The target is a ribbon-helix-helix protein of the CopG domain family, from the TACK group.

Target sequence: MSEEKRDVTIRGLESEVYRSFSSLAKEMGKTVGELMNEAMKIYMRILHLPGELSKRIPASIGGIEELAVEDKDVKELGRPIIFKNIKKLTLRISRESLSNIIAIDGCEELVIPKDLPKLEVLSKCSGVKRISFSEDTS

Starting binder sequence: ENEFHRFFMKHASEANRAEFDRIMRGFQEVRDEAERSGEPPDERRLLIGLADLPDLFKAFAEELKNQ

Predicted complex (target, then binder):
């Protein structure tokens, strides 16, 4: 690993452009994360979206190869959920918890309990390659 | 005000700009459908797009740190 050459080049470019981004955030009185949240609010106003939607924005969970989710996890999160780009997503949940899942996007394999309504699950899916069924218990 | 947008469009990769365009087209489609039908906009589709924006901006920030 030629980390010396790669690290210096990456860090040098990162520091200039990232510093400009951080300076913009600081000028606005925000952290980088807060700047991103403020940009979100600006776009909502431009799009004429109701402001109350900002309190209901779903949690986005993804970028993971394998994830298993149970009723307890859904309940503890307490927000609507979007699953994105998970290679294998296993849901060990009731129909009640299913109502808190807004969308399942880009999963290769989705495993659900046999007793979940299949069409209701499919109505939330986009880019799911395979659906399997299980009798797993939490 | 629009300073974040100009900064994003200037420095974002083609992949991140394309994702932004996809998200914005989705919002426009929801608005167009609501206007045609006279019904309120599809809230589910709006929420999906609104969840995608923070993820995109985080990806953009990470992109800047790694350049």
């Amino acid at each position: 690993m030629s980390e010396e050459k790669r690290d210096v080049t990456i860090r040098g470019l990162e520091s200039e452009v990232y510093r400009s981004f951080s300076s913009l955030a600081k000028e606005m009185g925000k952290t980088v994360g807060e700047l991103m949240n403020e940009a979100m609010k600006i776009y909502m106003r431009i799009l004429h979206l109701p402001g109350e939607l900002s309190k209901r924005i779903p949690a986005s969970i993804g970028g993971i190869e394998e994830l298993a989710v149970e009723d307890k996890d859904v309940k503890e999160l307490g927000r609507p959920i979007i699953f994105k780009n998970i290679k294998k997503l296993t849901l060990r949940i009731s129909r009640e918890s299913l109502s808190n899942i807004i969308a399942i996007d880009g999963c290769e394999e989705l495993v659900i309990p046999k007793d979940l309504p299949k069409l209701e699950v499919l109505s939330k899916c986009s880019g799911v390659k395979r659906i399997s069924f299980s009798e797993d218990t939490s | 005000e629009n300073e974040f947008h100009r900064f994003f469009m200037k420095h974002a990769s083609e992949a991140n700009r394309a994702e932004f365009d996809r998200i914005m087209r989705g919002f426009q489609e929801v608005r167009d459908e609501a206007e045609r039908s006279g019904e309120p906009p599809d809230e589910r589709r709006l929420l999906i797009g609104l969840a995608d924006l923070p993820d995109l901006f985080k990806a953009f920030a990470e992109e800047l740190k790694n350049q």

All structures and binding effects here are computed estimates, and none has been tested by experiment.

If Pro54Lys went into the starting binder, would the complex be more or less stable? Much more stable, by prediction. Both side chains rest against the target's Met40, and the lysine even brings its positive charge near the target's Arg79. The likelier benefit lies in the backbone: position 54 is in the binder's third helix, where proline cannot donate a helical hydrogen bond. Nearby, binder Leu53 gains contact with target Tyr43, and binder Phe57 with target Met40. This variant becomes the parent.

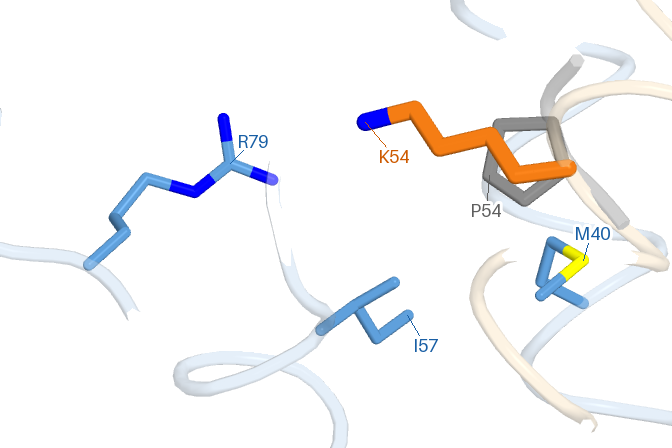
Pro54Lys, with the old side chain in gray, the new one in orange and the target's Met40, Ile57 and Arg79 in blue. Throughout, dashed lines are the polar contacts of just the one model drawn; the description keeps to bonds found in a majority of the models.

Suppose the parent acquires Leu47Val and Gln67Arg: which way does binding move? Sharply downward, the prediction says. Leu47, in the third helix, lies against the target's Leu53, Arg56 and Pro58, and the shorter valine no longer reaches Leu53. At the binder's tail, Gln67 only grazes target Glu14, and arginine finds no lasting partner. The lost hydrophobic contact is a plausible cause, though the two mutations cannot be separated here.

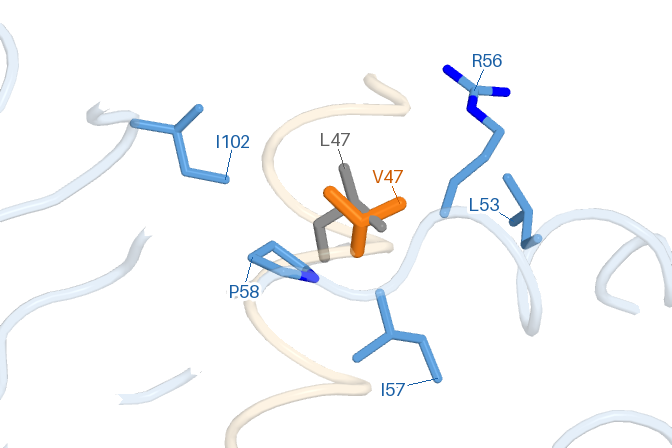
Leu47Val beside the target's Leu53, Arg56 and Pro58.

Would Glu3Gln with Leu50Pro improve, impair or maintain binding? The pair is expected to impair it severely. In the parent, Glu3 of the first helix touches target Leu24, while Leu50 of the third nestles among the target's Met40, Met44, Leu49, Leu53 and Ile57. The variant cannot be placed reliably on the target, so its contacts are unknown. Proline is the natural suspect, since it removes a well-surrounded leucine and can disrupt a helix.

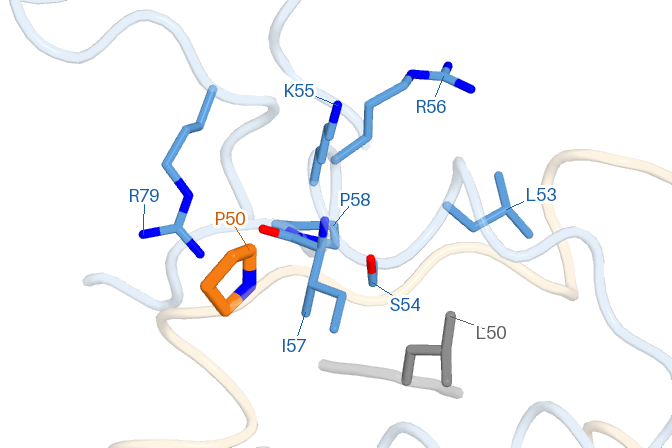
Leu50Pro, laid onto the parent's pose, near the target's Leu53, Ile57 and Pro58.

With His11Asn, is the complex more stable or less? Its predicted stability is about the same. Histidine and asparagine both touch the target's Val17 from the first helix, so the ring appears dispensable for that contact. The parent keeps its histidine.

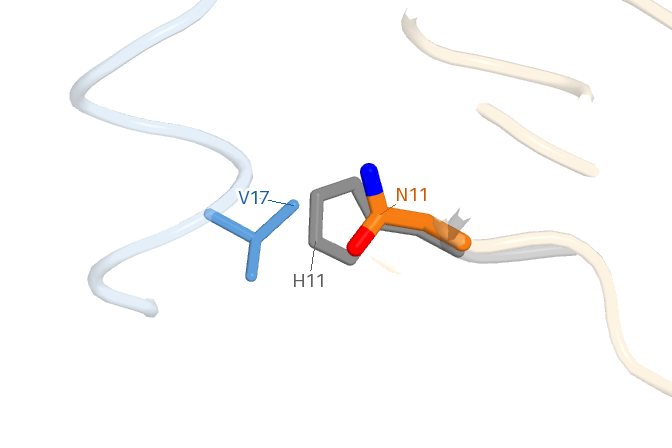
His11Asn next to the target's Val17.

Where does binding go if the parent takes on Leu47Ile? Downward, most likely. Isoleucine retains the target's Arg56 and Pro58 but, like valine, loses the target's Leu53. It is as large and as oily as leucine, which suggests that shape matters here: branching close to the backbone puts its bulk in a different place.

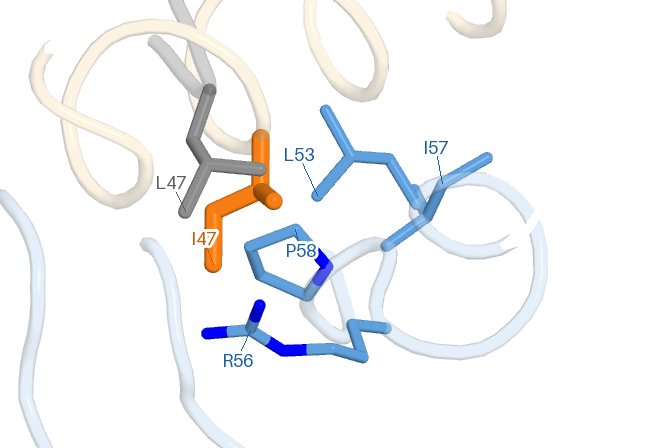
Leu47Ile with the target's Leu53, Arg56 and Pro58.

Does Leu50Phe help binding, hurt it or leave it alone? It is predicted to hurt. The ring still meets the target's Met40, Met44 and Ile57, but gives up the target's Leu49 and Leu53. Binder Pro41 picks up Leu49, apparently without making good the loss. A flat, rigid ring seems to fit this hollow less well than leucine.

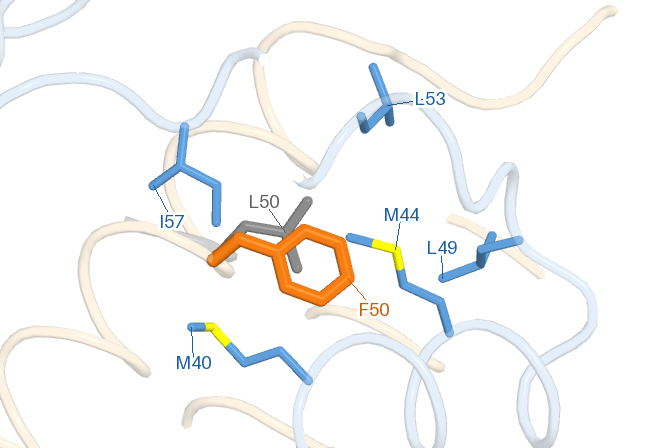
Leu50Phe among the target's Met40, Met44, Leu49, Leu53 and Ile57.

Would Met24Leu make the complex more or less stable? Neither, as modeled. Met24, in the second helix, leans on the target's Tyr43, whereas leucine merely brushes the target's Leu47. Other binder residues also cover Tyr43, which may be why the exchange costs so little. It is not carried forward.

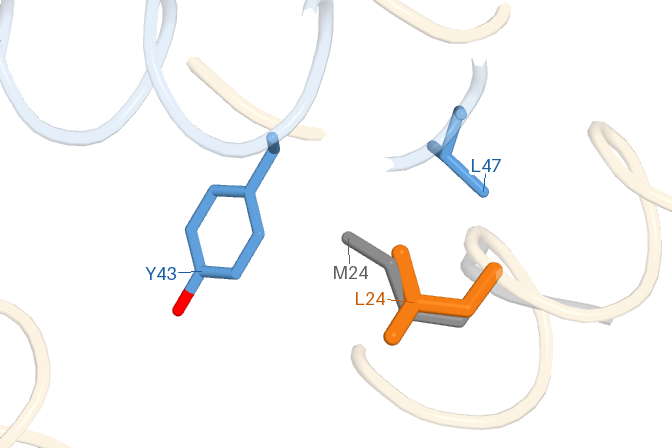
Met24Leu near the target's Tyr43 and Leu47.

If the parent picks up Asn2Ile and Arg44Val, in which direction does binding shift? The expected shift is downward. Asn2, at the binder's start, touches target Ile42, and isoleucine holds no consistent contact there. Arg44, in the third helix, hydrogen-bonds to the backbone of target Ile102. Valine's side chain cannot make that bond and hardly reaches the residue. Either loss could be responsible.

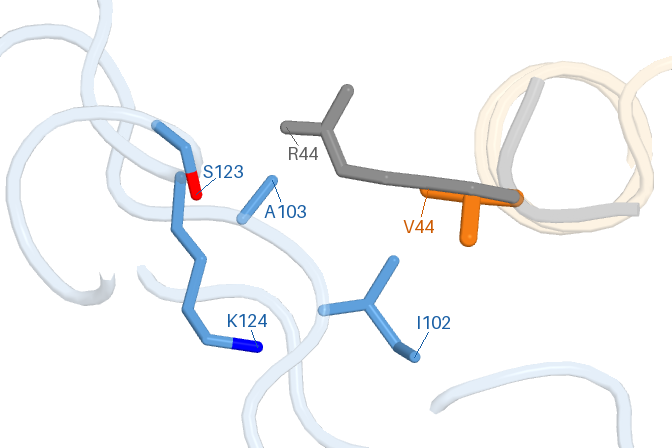
Arg44Val with the target's Ile102, Ala103 and Lys124.

Is Leu50Ala likely to improve, impair or maintain binding? It is predicted to impair it. Of leucine's hydrophobic partners on the target, alanine keeps only Ile57. The effect also spreads along the helix, as binder Glu43 loses touch with target Leu53, and binder Arg44 and Ile48 lose packing against target Ile102. Alanine suits helices well, so an underfilled hollow is the likelier explanation.

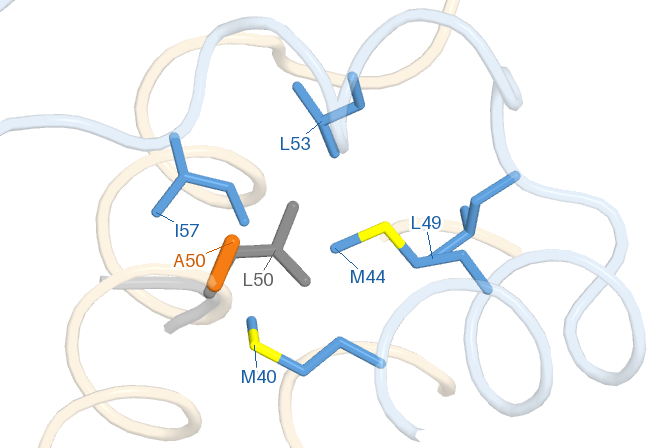
Leu50Ala amid the target's Met40, Met44, Leu49, Leu53 and Ile57.

How stable would the complex be with Leu47Ser? Far less stable, according to the prediction. Leucine's contacts with the target's Leu53, Arg56 and Pro58 give way to a model too uncertain to interpret. A small polar side chain presumably cannot cover this largely nonpolar patch, and here a single mutation is enough to put the whole arrangement in doubt.

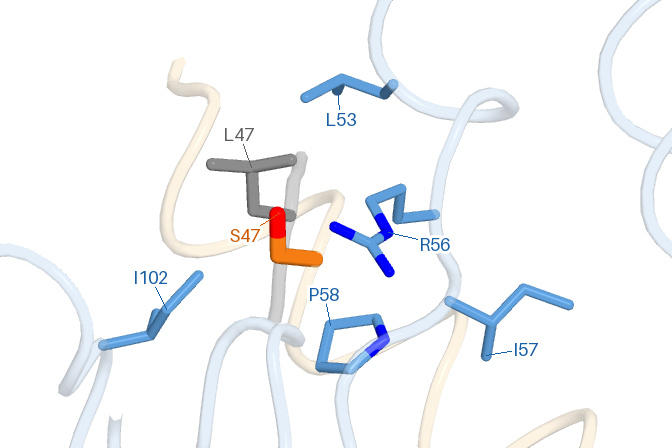
Leu47Ser and the target's Leu53, Arg56 and Pro58.

Imagine the parent with Leu64Phe: does binding rise or fall? Predicted binding stays roughly level. Leu64, near the end of the third helix, only skims the target's Val17 and Tyr18, and phenylalanine settles against the target's Ser20 instead. Extra bulk seems to trade one marginal contact for another, and the parent stays as it is.

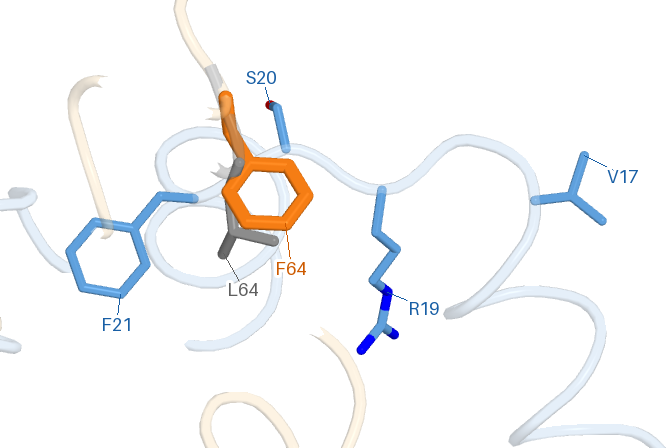
Leu64Phe near the target's Val17, Ser20 and Phe21.

What should Leu53Tyr do to binding? It is expected to weaken it. In the third helix, either residue touches the target's Met40 and Tyr43. With tyrosine, however, binder Phe57 loses target Met40 and binder Phe4 loses target Met36. The larger ring may unsettle its neighbors, although its own contacts do not explain the decline.

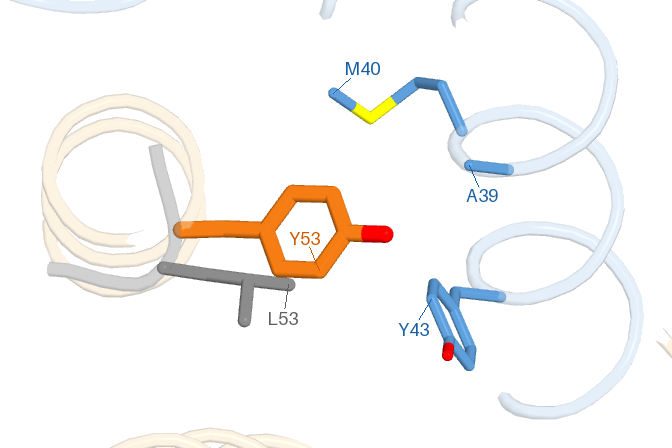
Leu53Tyr against the target's Ala39, Met40 and Tyr43.

If Glu3Ser and Phe20Leu went in together, would the complex gain or lose stability? The computed stability hardly changes. Serine gives up Glu3's contact with target Leu24, and leucine, in the second helix, only just reaches the target Tyr43 that Phe20 lies against. Both original contacts look peripheral, unless the two effects cancel. Neither mutation is kept.

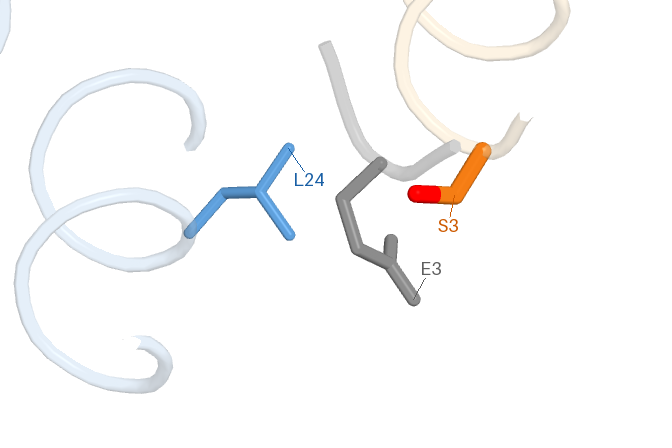
Glu3Ser beside the target's Leu24.

Which way would Leu46Tyr with Phe57Gln move binding? Steeply downward, by prediction. Both positions are in the third helix, where Leu46 meets the target's Leu49 and Leu53, and Phe57 covers the target's Met36, Met40 and Tyr43. No trustworthy complex emerges for the variant. Crowding at 46 or polarity at 57 could each spoil hydrophobic packing, and the blame cannot be assigned.

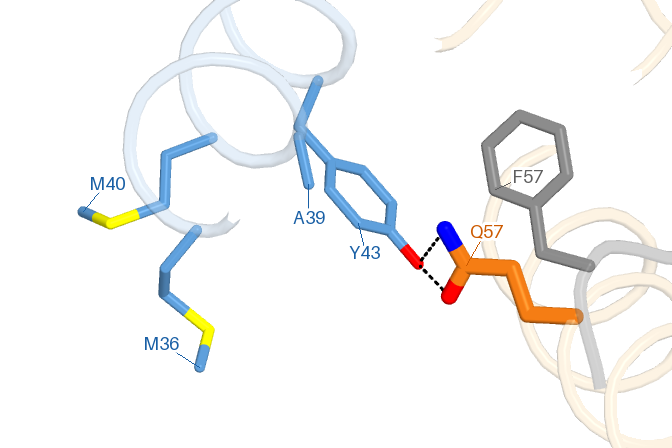
Phe57Gln with the target's Met36, Met40 and Tyr43.

Do Ala51Asn and Lys58Glu improve, impair or maintain binding? Together they are predicted to impair it. In the third helix, asparagine keeps alanine's contact with target Pro58 and adds target Ile82, while either residue at 58 only grazes target Met36. Meanwhile binder Asp55 loses its hydrogen bond to target Ser60, and binder Leu50 and Leu53 lose target Ile57 and Met40, respectively. The helix may sit less snugly, through either mutation.

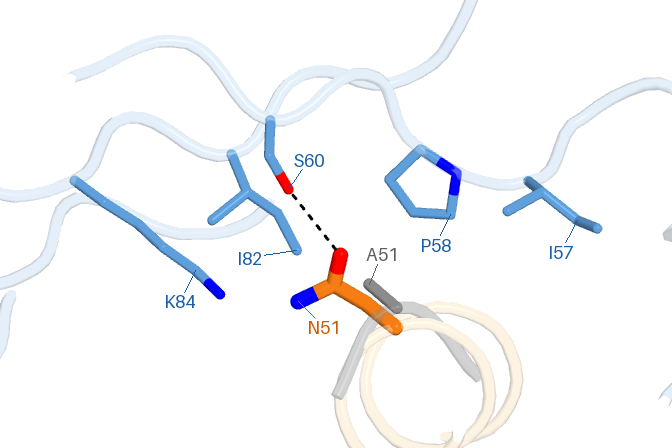
Ala51Asn near the target's Pro58, Ser60 and Ile82.

Would the complex be more or less stable with Leu47Met? Less stable, as modeled. Methionine keeps the target's Arg56 and Pro58 and stretches to its Pro80 and Ile102, yet misses its Leu53, just as valine and isoleucine do. Reaching more neighbors apparently does not replace leucine's particular fit.

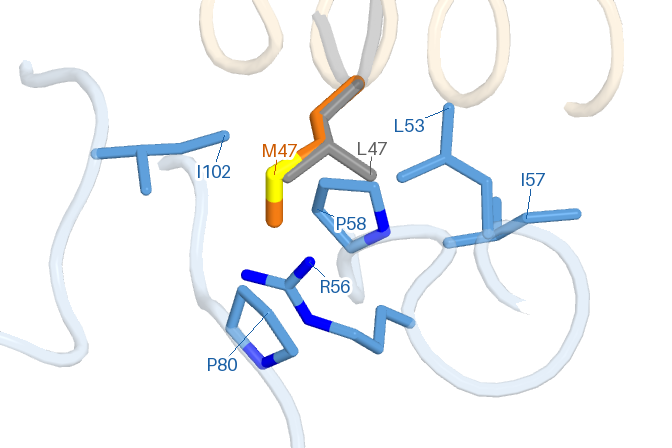
Leu47Met among the target's Leu53, Arg56, Pro58, Pro80 and Ile102.

Should the parent acquire Ala61Val, where does binding head? Upward, the prediction says. Ala61, late in the third helix, scarcely reaches the target's Val32 and Met36, whereas valine sits against the target's Tyr18 and Val32. Its added methyl groups probably fill space that alanine leaves empty. This variant becomes the parent.

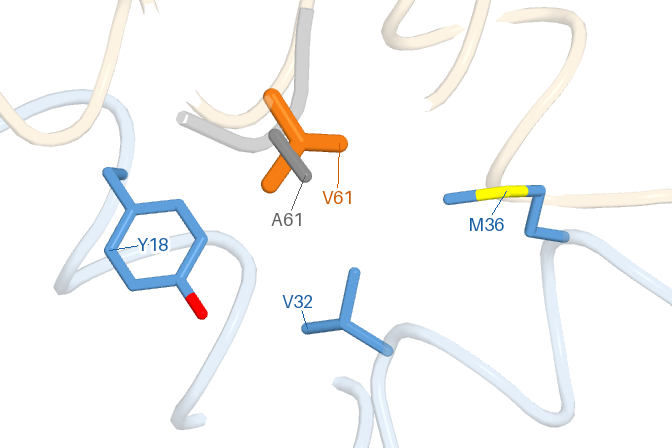
Ala61Val with the target's Tyr18, Val32 and Met36.

Will His11Asn with Leu64Thr improve, impair or maintain binding? The pair is predicted to improve it. Asn11 keeps histidine's contact with target Val17. Where Leu64 makes only glancing contacts, Thr64 rests against the target's Val17 and Tyr18 and hydrogen-bonds through its backbone to the target's Ser15. Binder Lys65 also gains a backbone-to-backbone bond with Ser15, though binder Phe7 loses target Val17. Since His11Asn alone made little difference in the earlier parent, threonine is the likelier contributor, perhaps by letting the helix end draw closer. Both mutations are kept.

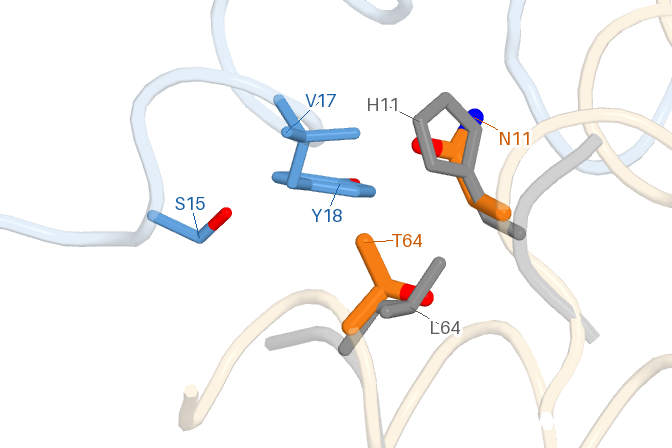
Leu64Thr and His11Asn with the target's Ser15, Val17 and Tyr18.

This last variant is the best overall. It carries His11Asn, Pro54Lys, Ala61Val and Leu64Thr, its interface is modeled with confidence, and it is predicted to bind far better than the starting design.

Final binder sequence: ENEFHRFFMKNASEANRAEFDRIMRGFQEVRDEAERSGEPPDERRLLIGLADLKDLFKAFVEETKNQ

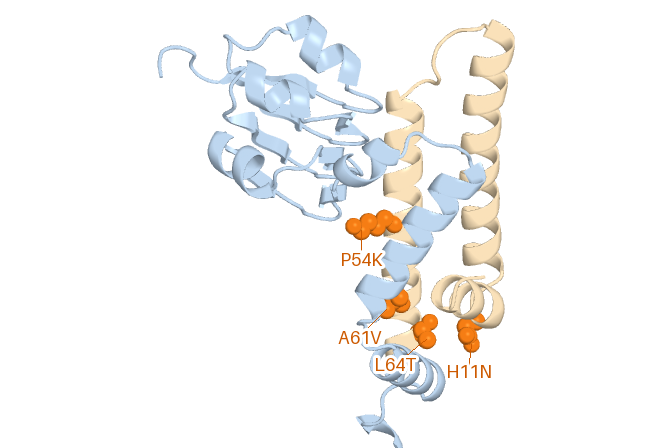
The final complex, with the target in pale blue, the binder in pale orange and the side chains that differ from the start as orange spheres.

What, then, does this target want from a binder? The predictions favor a third helix with closely fitted hydrophobic side chains. Leucine is preferred at 47, against the target's Leu53, Arg56 and Pro58, and at 50, against its Met44, Leu53 and Ile57, since every replacement tried fares worse. Leucine also beats tyrosine at 53. Binder Leu46 and Phe57 look worth keeping, though they are only changed together. Lysine is strongly favored over proline at 54, valine over alanine at 61, and probably threonine over leucine at 64, where the backbone can bond to target Ser15.

Around this core, the modeled binder retains Phe4 against the target's Phe21 and Leu35, along with a set of polar links: Glu43 to target Arg56, Arg44 to the backbone of target Ile102, Asp52 and Asp55 to target Lys84, and Asp55 to target Ser60. None of these is tested on its own. Binder positions 3, 11, 20 and 24 appear more forgiving. The predictions argue against proline in the middle of the third helix, against small or polar substitutes for its core leucines, and against assuming that a larger hydrophobic residue will fit better where leucine already fills the space.